# Nanobody mutations against butyrophilin subfamily 1 member A1-like

The target was butyrophilin subfamily 1 member A1-like from Archelosauria, possibly a single domain of it.

Target sequence: MLDLDTANPWLIVSEDQKSVRRDDKQQDLPDNPERFDTDPCVLGCEGFSSGRHYWEVEVGDGKDWAVGVARESVRRKGESTFISDEGVWAVQRWGGQFQALTSPVTPLSMNWVPRRVGIYLDYDRGQVAFFDADNESLIFTFPLASFMRERIHPWLWVWNSPLSLCH

Starting nanobody, numbered sequentially like the target: QVQLVESGGGLVQPGGSLRLSCAASGSDDIVVREGWYRQAPGEQRESVASMFLFVITYYADSVKGRFTISRDNAKNTVALQMNSLKPEDTAVYYCHAKVSAIGGAEDYWGQGTQVTVSS

Folding the sequences together gives this model.
């Protein structure tokens, strides 16, 4: 579920902690150390430190979003560049264009638009991969990732469209 | 290159049980789907059970509740526990893996192991 204490003040997390949207005004939230204060990001509550994990994010028809995983130490304060060298492994759609957030960023040529993105994490092997959950097609597989023995959390970047965690 | 090696087939009476095992080797690429297919003489090969990304299981209606797919990650093996076997389960059973690769996915198959359910 989504971690309310990490959510950027522009974000509204649903009562069941599965959905998040960006609002047109900032929420009156504490400036605790774990909260993203600039970037419209939120983490999942569960930090993984071993094993294989899979979850899905409903992205719907949104043209601007990013979904993936992040190290617990990911930068929370000020603007950041969210790429694999900075501890974020994600796929984004920006202006309708798809990219993997590698270092440097990798454009993705896709002839379809996923509505639900599957995120696969194998912590022990350092594998992060992304699938279209509806047709089980591979979107992107990151090169072997270094998690630096940190907990790895679900990570969402939210713009004009809501995002929802699914099983 | 992924290599799949099946074991555990044989002859069993109706109502009996068998456990098939499939050992995988050869690649660190992500296995997108793995599982078991079967083919009886004169019939098309059909999916029996599979796992998507090691977490989401699927079963054919004809085996649901009787067969169980499982994985031993340490040994890199996938197993099919077949209980309450019926004569119509008689077939050659094939281990299958769909592995991620540049430009899509590749399918790999085992040699097949015969399962015969007969009195």
């Amino acid at each position: 579920m989504l971690d309310l204490d990490t959510a950027n003040p522009w974000l509204i997390v649903s009562e069941d902690q599965k959905s998040v949207r960006r609002d047109d005004k900032q929420q009156d939230l504490p400036d605790n150390p774990e909260r993203f204060d600039t970037d419209p990001c939120v983490l999942g509550c569960e930090g993984f430190s071993s094993g294989r994990h899979y979850w899905e994010v409903e992205v719907g028809d949104g043209k601007d979003w990013a979904v993936g995983v992040a190290r617990e130490s990911v930068r929370r304060k000020g603007e950041s560049t969210f790429i694999s060298d900075e501890g974020v492994w994600a796929v984004q759609r920006w202006g309708g264009q798809f990219q993997a957030l590698t270092s440097p960023v990798t454009p993705l040529s896709m002839n379809w638009v996923p509505r639900r993105v599957g995120i696969y994490l194998d912590y022990d092997r350092g594998q992060v991969a992304f699938f279209d959950a509806d047709n089980e097609s591979l979107i992107f597989t990151f090169p072997l990732a270094s998690f630096m023995r940190e907990r790895i959390h679900p990570w969402l970047w939210v713009w004009n469209s809501p995002l929802s965690l699914c099983h | 290159q992924v290599q799949l090696v099946e074991s555990g087939g044989g002859l069993v009476q109706p109502g009996g049980s068998l456990r098939l095992s499939c050992a995988a080797s050869g690649s660190d690429d992500i296995v997108v789907r793995e599982g078991w297919y079967r083919q009886a003489p004169g019939e098309q090969r059909e999916s029996v059970a599979s796992m998507f990304l090691f977490v989401i299981t699927y079963y054919a209606d004809s085996v649901k509740g009787r067969f169980t797919i499982s994985r031993d990650n340490a040994k890199n093996t996938v197993a099919l526990q077949m209980n309450s076997l019926k004569p119509e389960d008689t077939a050659v059973y094939y281990c299958h893996a769909k592995v991620s690769a540049i430009g899509g996915a590749e399918d790999y198959w085992g040699q097949g192991t015969q399962v015969t359910v007969s009195s």

All structures here were computed, and every verdict on binding came from evaluating those models, not from measurement.

## Candidate 1: I30T, F52A, F54Y

The combination of I30T, F52A and F54Y was disfavored by the calculation. In the starting nanobody, Ile30 in CDR1 and Phe54 in CDR2 lay against target Tyr120, while Phe52 met target Tyr54 and Glu136. The mutant could not be placed reliably. Threonine and alanine offer less nonpolar surface, a plausible cause, though no mutation was isolated.

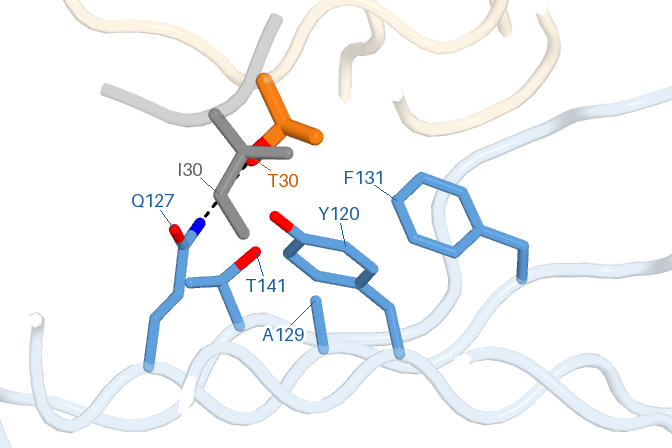
I30T near target Tyr120 and Phe131, with the old side chain gray, the new one orange and target residues blue. Only one of the repeated predictions is pictured each time, with dashes for its possible hydrogen bonds; some don't hold up in repeat predictions, and the text doesn't count them.

## Candidate 2: D28I, I30L, F54G, S100A

D28I, I30L, F54G and S100A left predicted binding about unchanged. Leu30 took over isoleucine's contact with target Tyr120, and a backbone hydrogen bond to target Gln127 passed from binder position 28 to Asp29. Gly54 only brushed target Arg52, suggesting that the lost ring was dispensable. The parent sequence, meaning the best so far, remained the starting one.

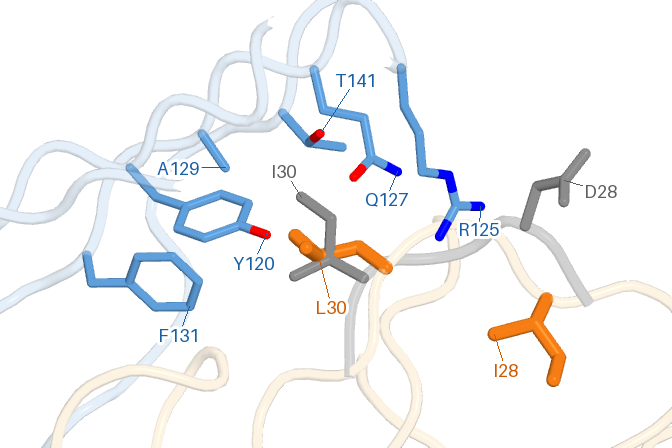
I30L and D28I near target Tyr120, Arg125 and Gln127.

## Candidate 3: V55L, G104S

V55L with G104S was predicted to improve binding and became the parent sequence. In CDR2, Val55 had rested on target Tyr54, whereas the longer leucine reached target Arg52 and His53. Ser104 in CDR3 made light contact with target Ser137 and Leu138.

The pose also shifted. Binder Ile30 left target Tyr120 for Phe131 and Leu138, Val32 gained target Glu136, and Phe54 lost its packing. The benefit may have come from this reseating as a whole.

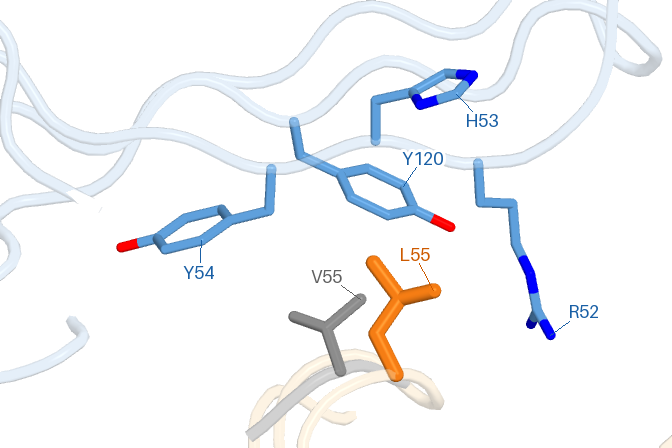
V55L beside target Arg52, His53 and Tyr54.

## Candidate 4: S100A, A101R, G103N

The CDR3 mutations S100A, A101R and G103N were favored by the calculation and carried forward. Ala100 gave up serine's hydrogen bond to the target Glu136 backbone and settled against nonpolar Phe131 and Leu138. Positions 101 and 103 kept their backbone pairing with target Leu138.

Asn103 added hydrogen bonds to the backbone of target Ser109 and Asn111, and packed against Met110 and Asn111. An amide suits exposed loop backbone, so it was a likely contributor, although it was not tested alone.

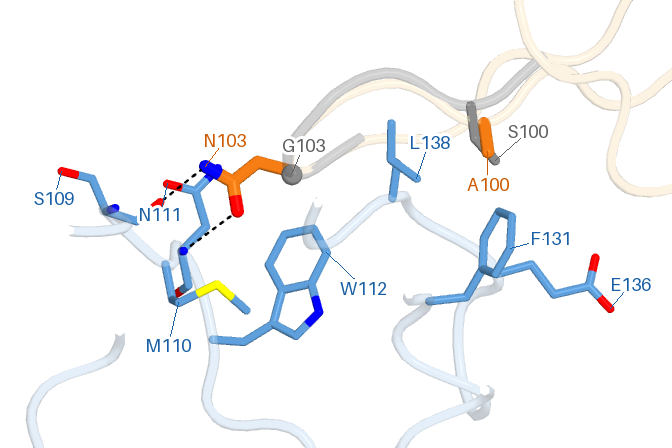
G103N and S100A with target Ser109, Asn111, Phe131 and Leu138.

## Candidate 5: I30V, V32N, R33N, A105R

I30V, V32N, R33N and A105R were predicted to impair binding severely, and no dependable pose emerged. The parent's Ile30 and Val32 had covered target Phe131, and its Arg33 had formed a salt bridge with target Glu136. Shrinking one nonpolar residue, making another polar and removing that charge could each have hurt.

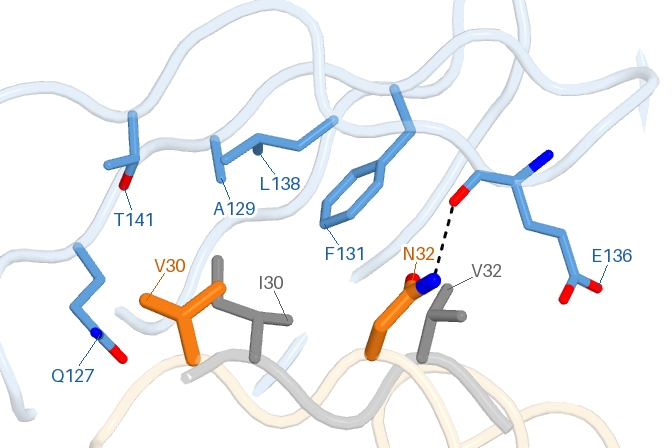
I30V and V32N near target Phe131, Glu136 and Leu138.

## Candidate 6: V32I, L53Y, A100V, N103L

The calculation strongly disfavored V32I, L53Y, A100V and N103L, leaving the binder's position uncertain. Its Val32, Leu53 and Ala100 had all touched target Phe131, so enlarging them together may have overcrowded that ring. Leucine at 103 also lacked the amide that had bonded to the target loop.

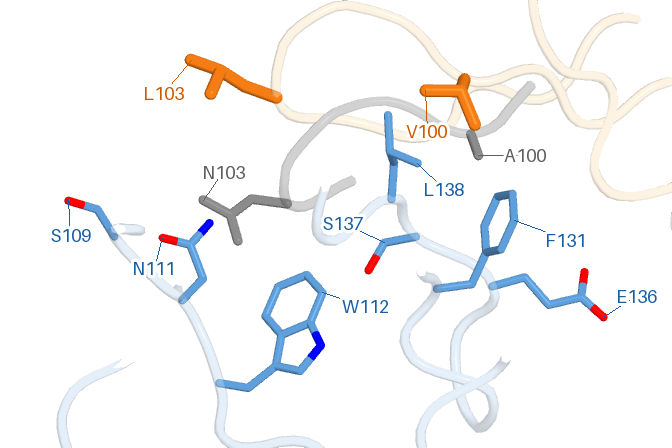
N103L and A100V, overlaid on the parent's pose, near target Asn111, Phe131 and Leu138.

## Candidate 7: I30T, R33N

Pairing I30T with R33N was predicted to impair binding greatly, again without a trustworthy pose. Threonine put a hydroxyl where Ile30 had met target Phe131 and Leu138, and neutral asparagine could not replace the salt bridge to target Glu136. Either loss might have sufficed.

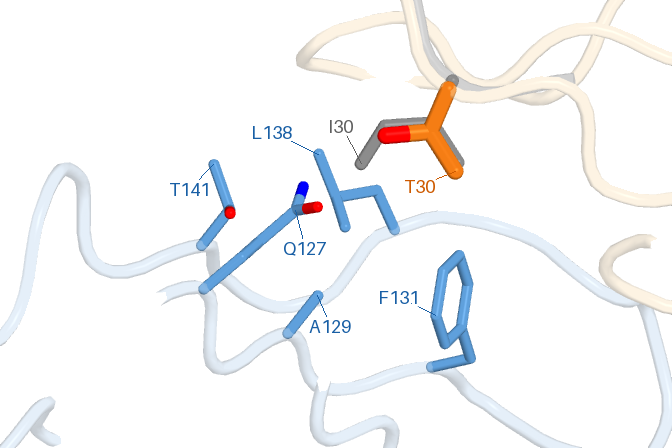
I30T, overlaid on the parent's pose, near target Phe131 and Leu138.

## Candidate 8: V32I, R33W

V32I plus R33W was disfavored. Ile32 kept target Phe131 but lost Glu136, while Trp33 lay against that glutamate without a charge to complement it. The pose moved, returning binder Ile30 to target Tyr120 and taking Leu55 off target Arg52. Packing at position 33 appeared to be a poor substitute for an ion pair.

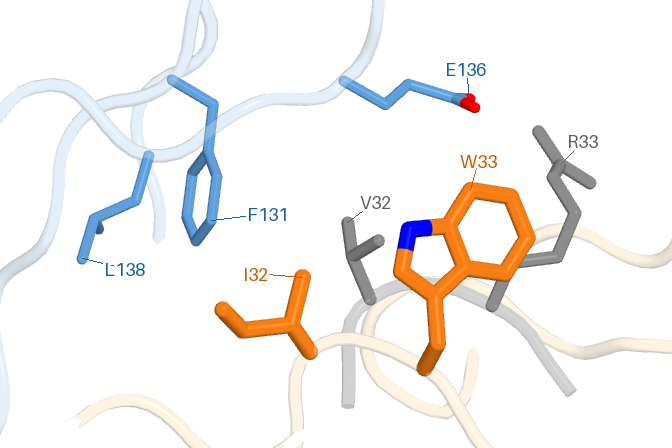
V32I and R33W beside target Phe131 and Glu136.

## Candidate 9: I56V, S104D

I56V and S104D made no appreciable predicted difference and were not kept. Val56 in CDR2 lost a faint contact with target Tyr54, and Asp104 skimmed target Trp112, Ser137 and Leu138 as serine had. Binder Phe54 gained packing while Val32 and Leu55 lost some, perhaps balancing out.

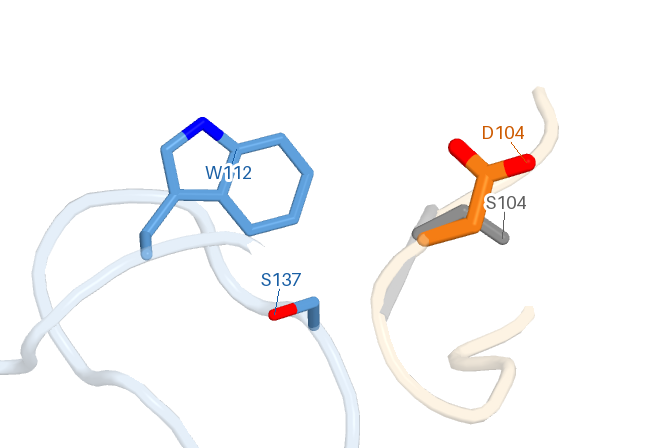
S104D near target Trp112 and Ser137.

## Candidate 10: I30F, F54G, K98R

I30F, F54G and K98R were together predicted to improve binding, giving a new parent sequence. Isoleucine at 30 had touched target Phe131 and Leu138; phenylalanine also reached Tyr120, Gln127, Ala129 and Thr141. Its broad ring seemed well matched to this flat strand surface.

With the ring at 54 gone, the backbones of binder Gly54 and Leu53 hydrogen-bonded to target Arg52. Arg98 in CDR3 preserved lysine's salt bridge to target Glu136. The credit could not be divided among these mutations.

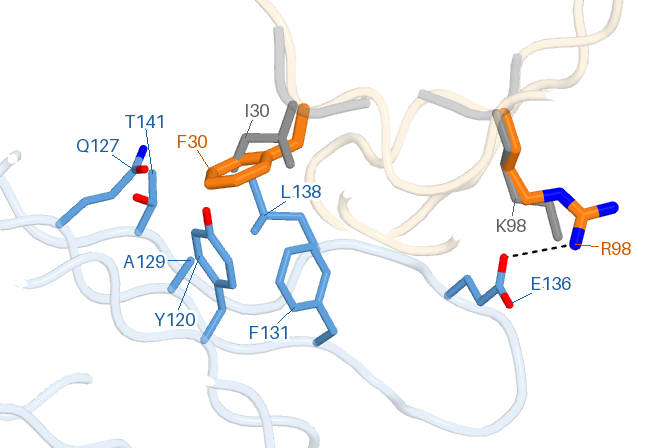
I30F and K98R with target Tyr120, Ala129, Phe131 and Glu136.

## Candidate 11: L53R, I56N, A100P, S104D

L53R, I56N, A100P and S104D were heavily disfavored, with no credible placement on the target. Leu53 had sat among target Tyr54, Tyr120 and Phe131, probably an awkward place to bury a charge. Asn56 replaced a nonpolar contact with target Tyr54, and proline may have distorted CDR3 beside its backbone pairing. S104D, tolerated in candidate 9, was a less likely cause.

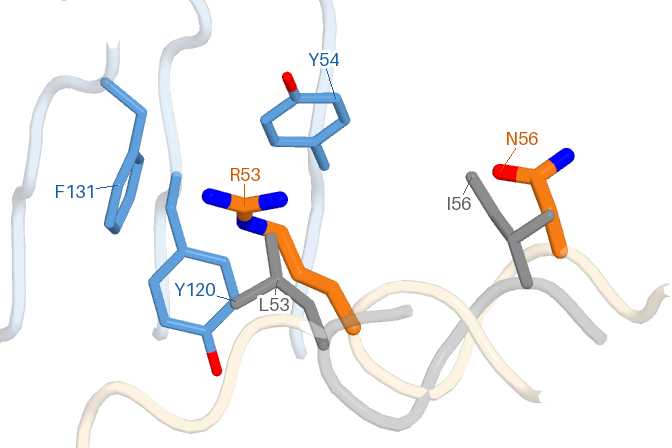
L53R and I56N near target Tyr54, Tyr120 and Phe131.

## Candidate 12: D28L, V31L, F52L, A105S

The calculation favored D28L, V31L, F52L and A105S, and this became the parent sequence. Alanine at 105 had only grazed the target, whereas serine hydrogen-bonded to the backbone of target Asn135. Leu52 retained target Tyr54 but released Glu136, which binder Val32 contacted once more. The new bond and the slimmer residue beside the glutamate may both have helped. Positions 28 and 31 had no lasting contacts before or after, leaving their role unexplained.

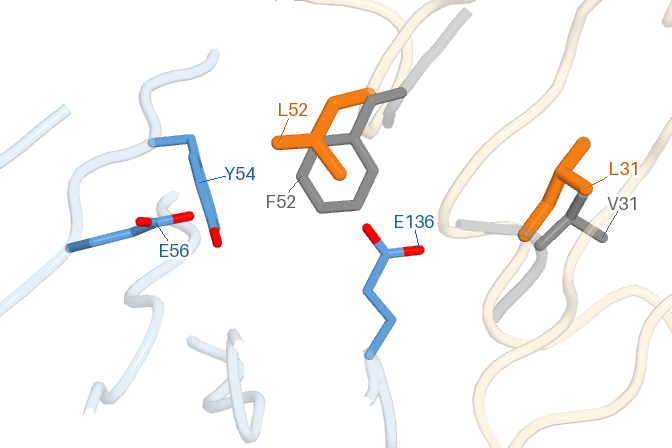
F52L and V31L, with target Tyr54, Glu56 and Glu136.

## Candidate 13: L52F, L53I, L55V, N103L

For L52F, L53I, L55V and N103L, the prediction was a large impairment of binding. Leu103 kept its backbone pairing with target Leu138 and still touched Met110, but lost the hydrogen bonds to Ser109 and Asn111. Val55 largely withdrew from target Arg52, His53 and Tyr120. Phe52 regained target Glu136 as Val32 lost it, and Ile53 kept leucine's partners. The losses at 103 and 55 offered the likeliest explanation.

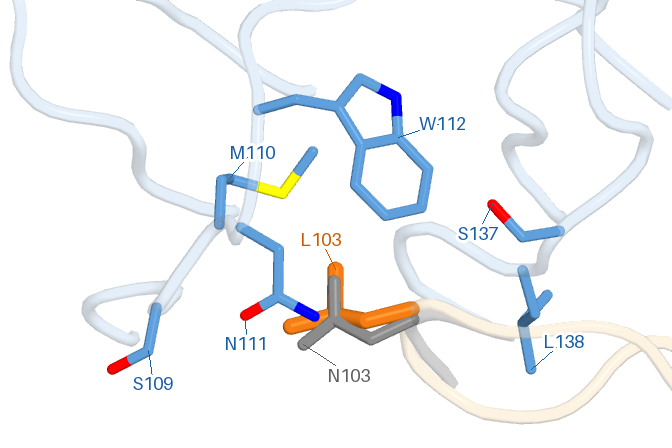
N103L beside target Ser109, Met110, Asn111 and Leu138.

## Candidate 14: A100G, I102M, S105D

A100G, I102M and S105D were strongly disfavored and yielded no reliable complex. Glycine removed the methyl group that had met target Phe131 and Leu138, and flexible methionine replaced Ile102 against Leu138. Aspartate at 105 would have brought negative charge near target Glu136, possibly causing repulsion.

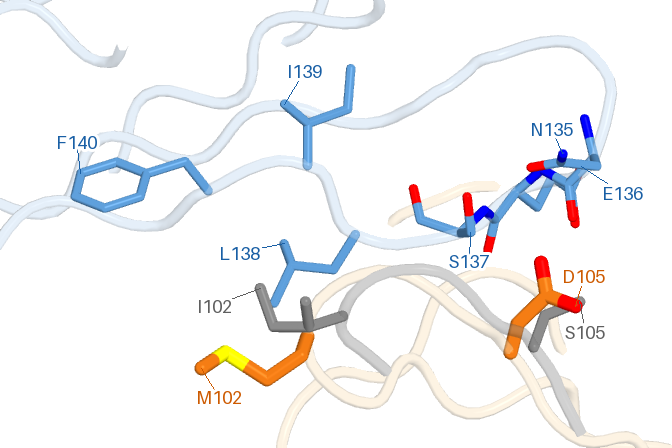
S105D and I102M, overlaid on the parent's pose, near target Asn135, Glu136 and Leu138.

## Candidate 15: R33Q, L53G

R33Q with L53G was predicted to impair binding sharply, and the pose became uncertain. Glutamine removed a charged partner of target Glu136, while glycine took away the side chain filling the space among target Tyr54, Tyr120 and Phe131. Both were plausible causes.

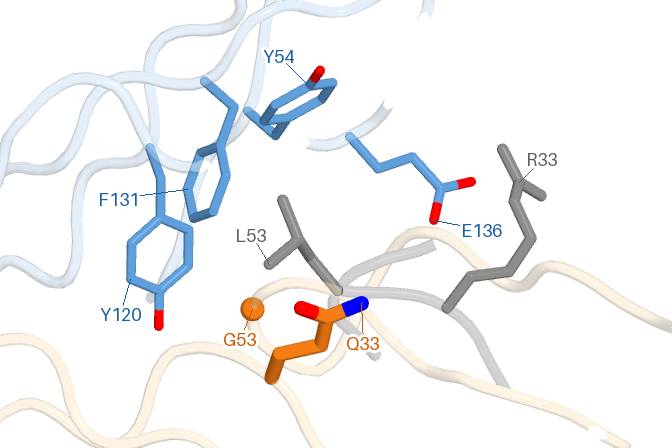
L53G and R33Q with target Tyr54, Tyr120, Phe131 and Glu136.

## Candidate 16: I56Y, S104P, S105G

I56Y, S104P and S105G were disfavored by a wide margin. Tyr56 added a hydrogen bond to the target Tyr54 backbone and reached target His167. However, Gly105 lost the bond to target Asn135, and binder Asn103, although not mutated, lost its side-chain bonds to target Ser109 and Asn111. The neighboring proline and glycine may have reshaped CDR3, outweighing any gain in CDR2.

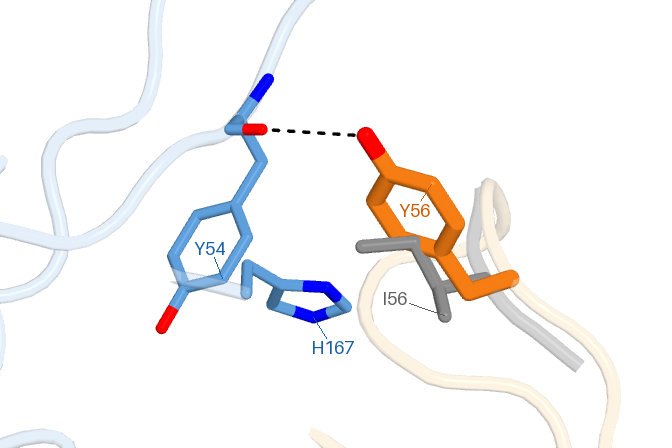
I56Y beside target Tyr54 and His167.

## Candidate 17: I102W, S104R, S105N

I102W, S104R and S105N were predicted to impair binding substantially. Asn105 preserved the bond to target Asn135, and Arg104 stayed peripheral. Trp102 left target Leu138 for Ser109, Met110 and Ile139, while binder Asn103 moved toward target Trp112 and lost its side-chain bonds to the loop backbone. The bulky indole may have displaced it.

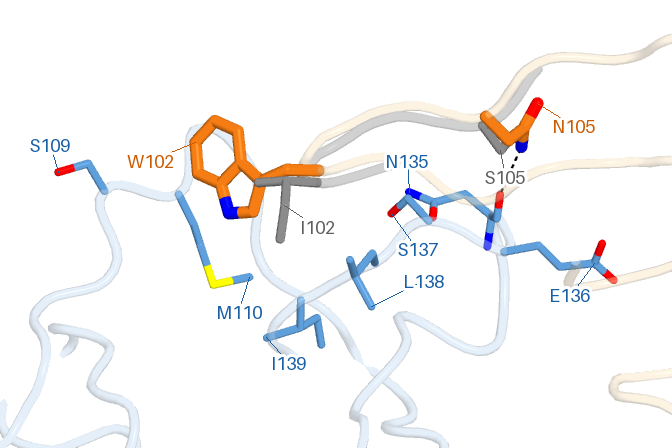
I102W and S105N with target Ser109, Met110, Asn135 and Ile139.

## The resulting design

Candidate 12 was the best overall, with a confidently modeled interface and far better predicted binding than the start. It combined the mutations of candidates 3, 4, 10 and 12.

Final sequence: QVQLVESGGGLVQPGGSLRLSCAASGSLDFLVREGWYRQAPGEQRESVASMLLGLITYYADSVKGRFTISRDNAKNTVALQMNSLKPEDTAVYYCHARVARINSSEDYWGQGTQVTVSS

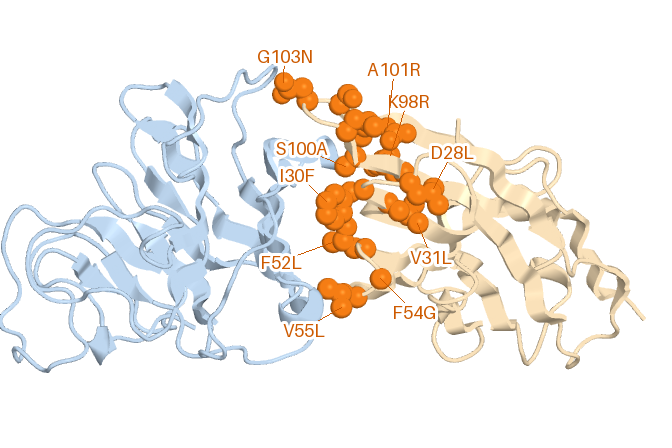
The whole final complex, with the target pale blue, the binder pale orange and side chains that differ from the start as orange spheres.

## What the predictions favored

On the target's aromatic face, around Tyr54, Tyr120 and Phe131, the predictions favored fitted nonpolar binder residues: phenylalanine at 30, valine at 32, leucine at 52, 53 and 55, and isoleucine at 56. Position 54 needed no side chain. Target Glu136 was best matched by positive charges at binder positions 33 and 98.

In CDR3, the preferred arrangement was a small alanine at 100, backbone pairing of 101 and 103 with target Leu138, and isoleucine at 102. Asn103 bonded to the backbone of target Ser109 and Asn111, and Ser105 to that of Asn135.

Every candidate that replaced Arg33, Leu53 or Asn103 was disfavored, as were those with threonine or valine at 30, or glycine, valine or proline at 100. Extra bulk or proline next to Asn103 also looked worth avoiding. Because mutations always came in groups, these preferences were inferences from combinations.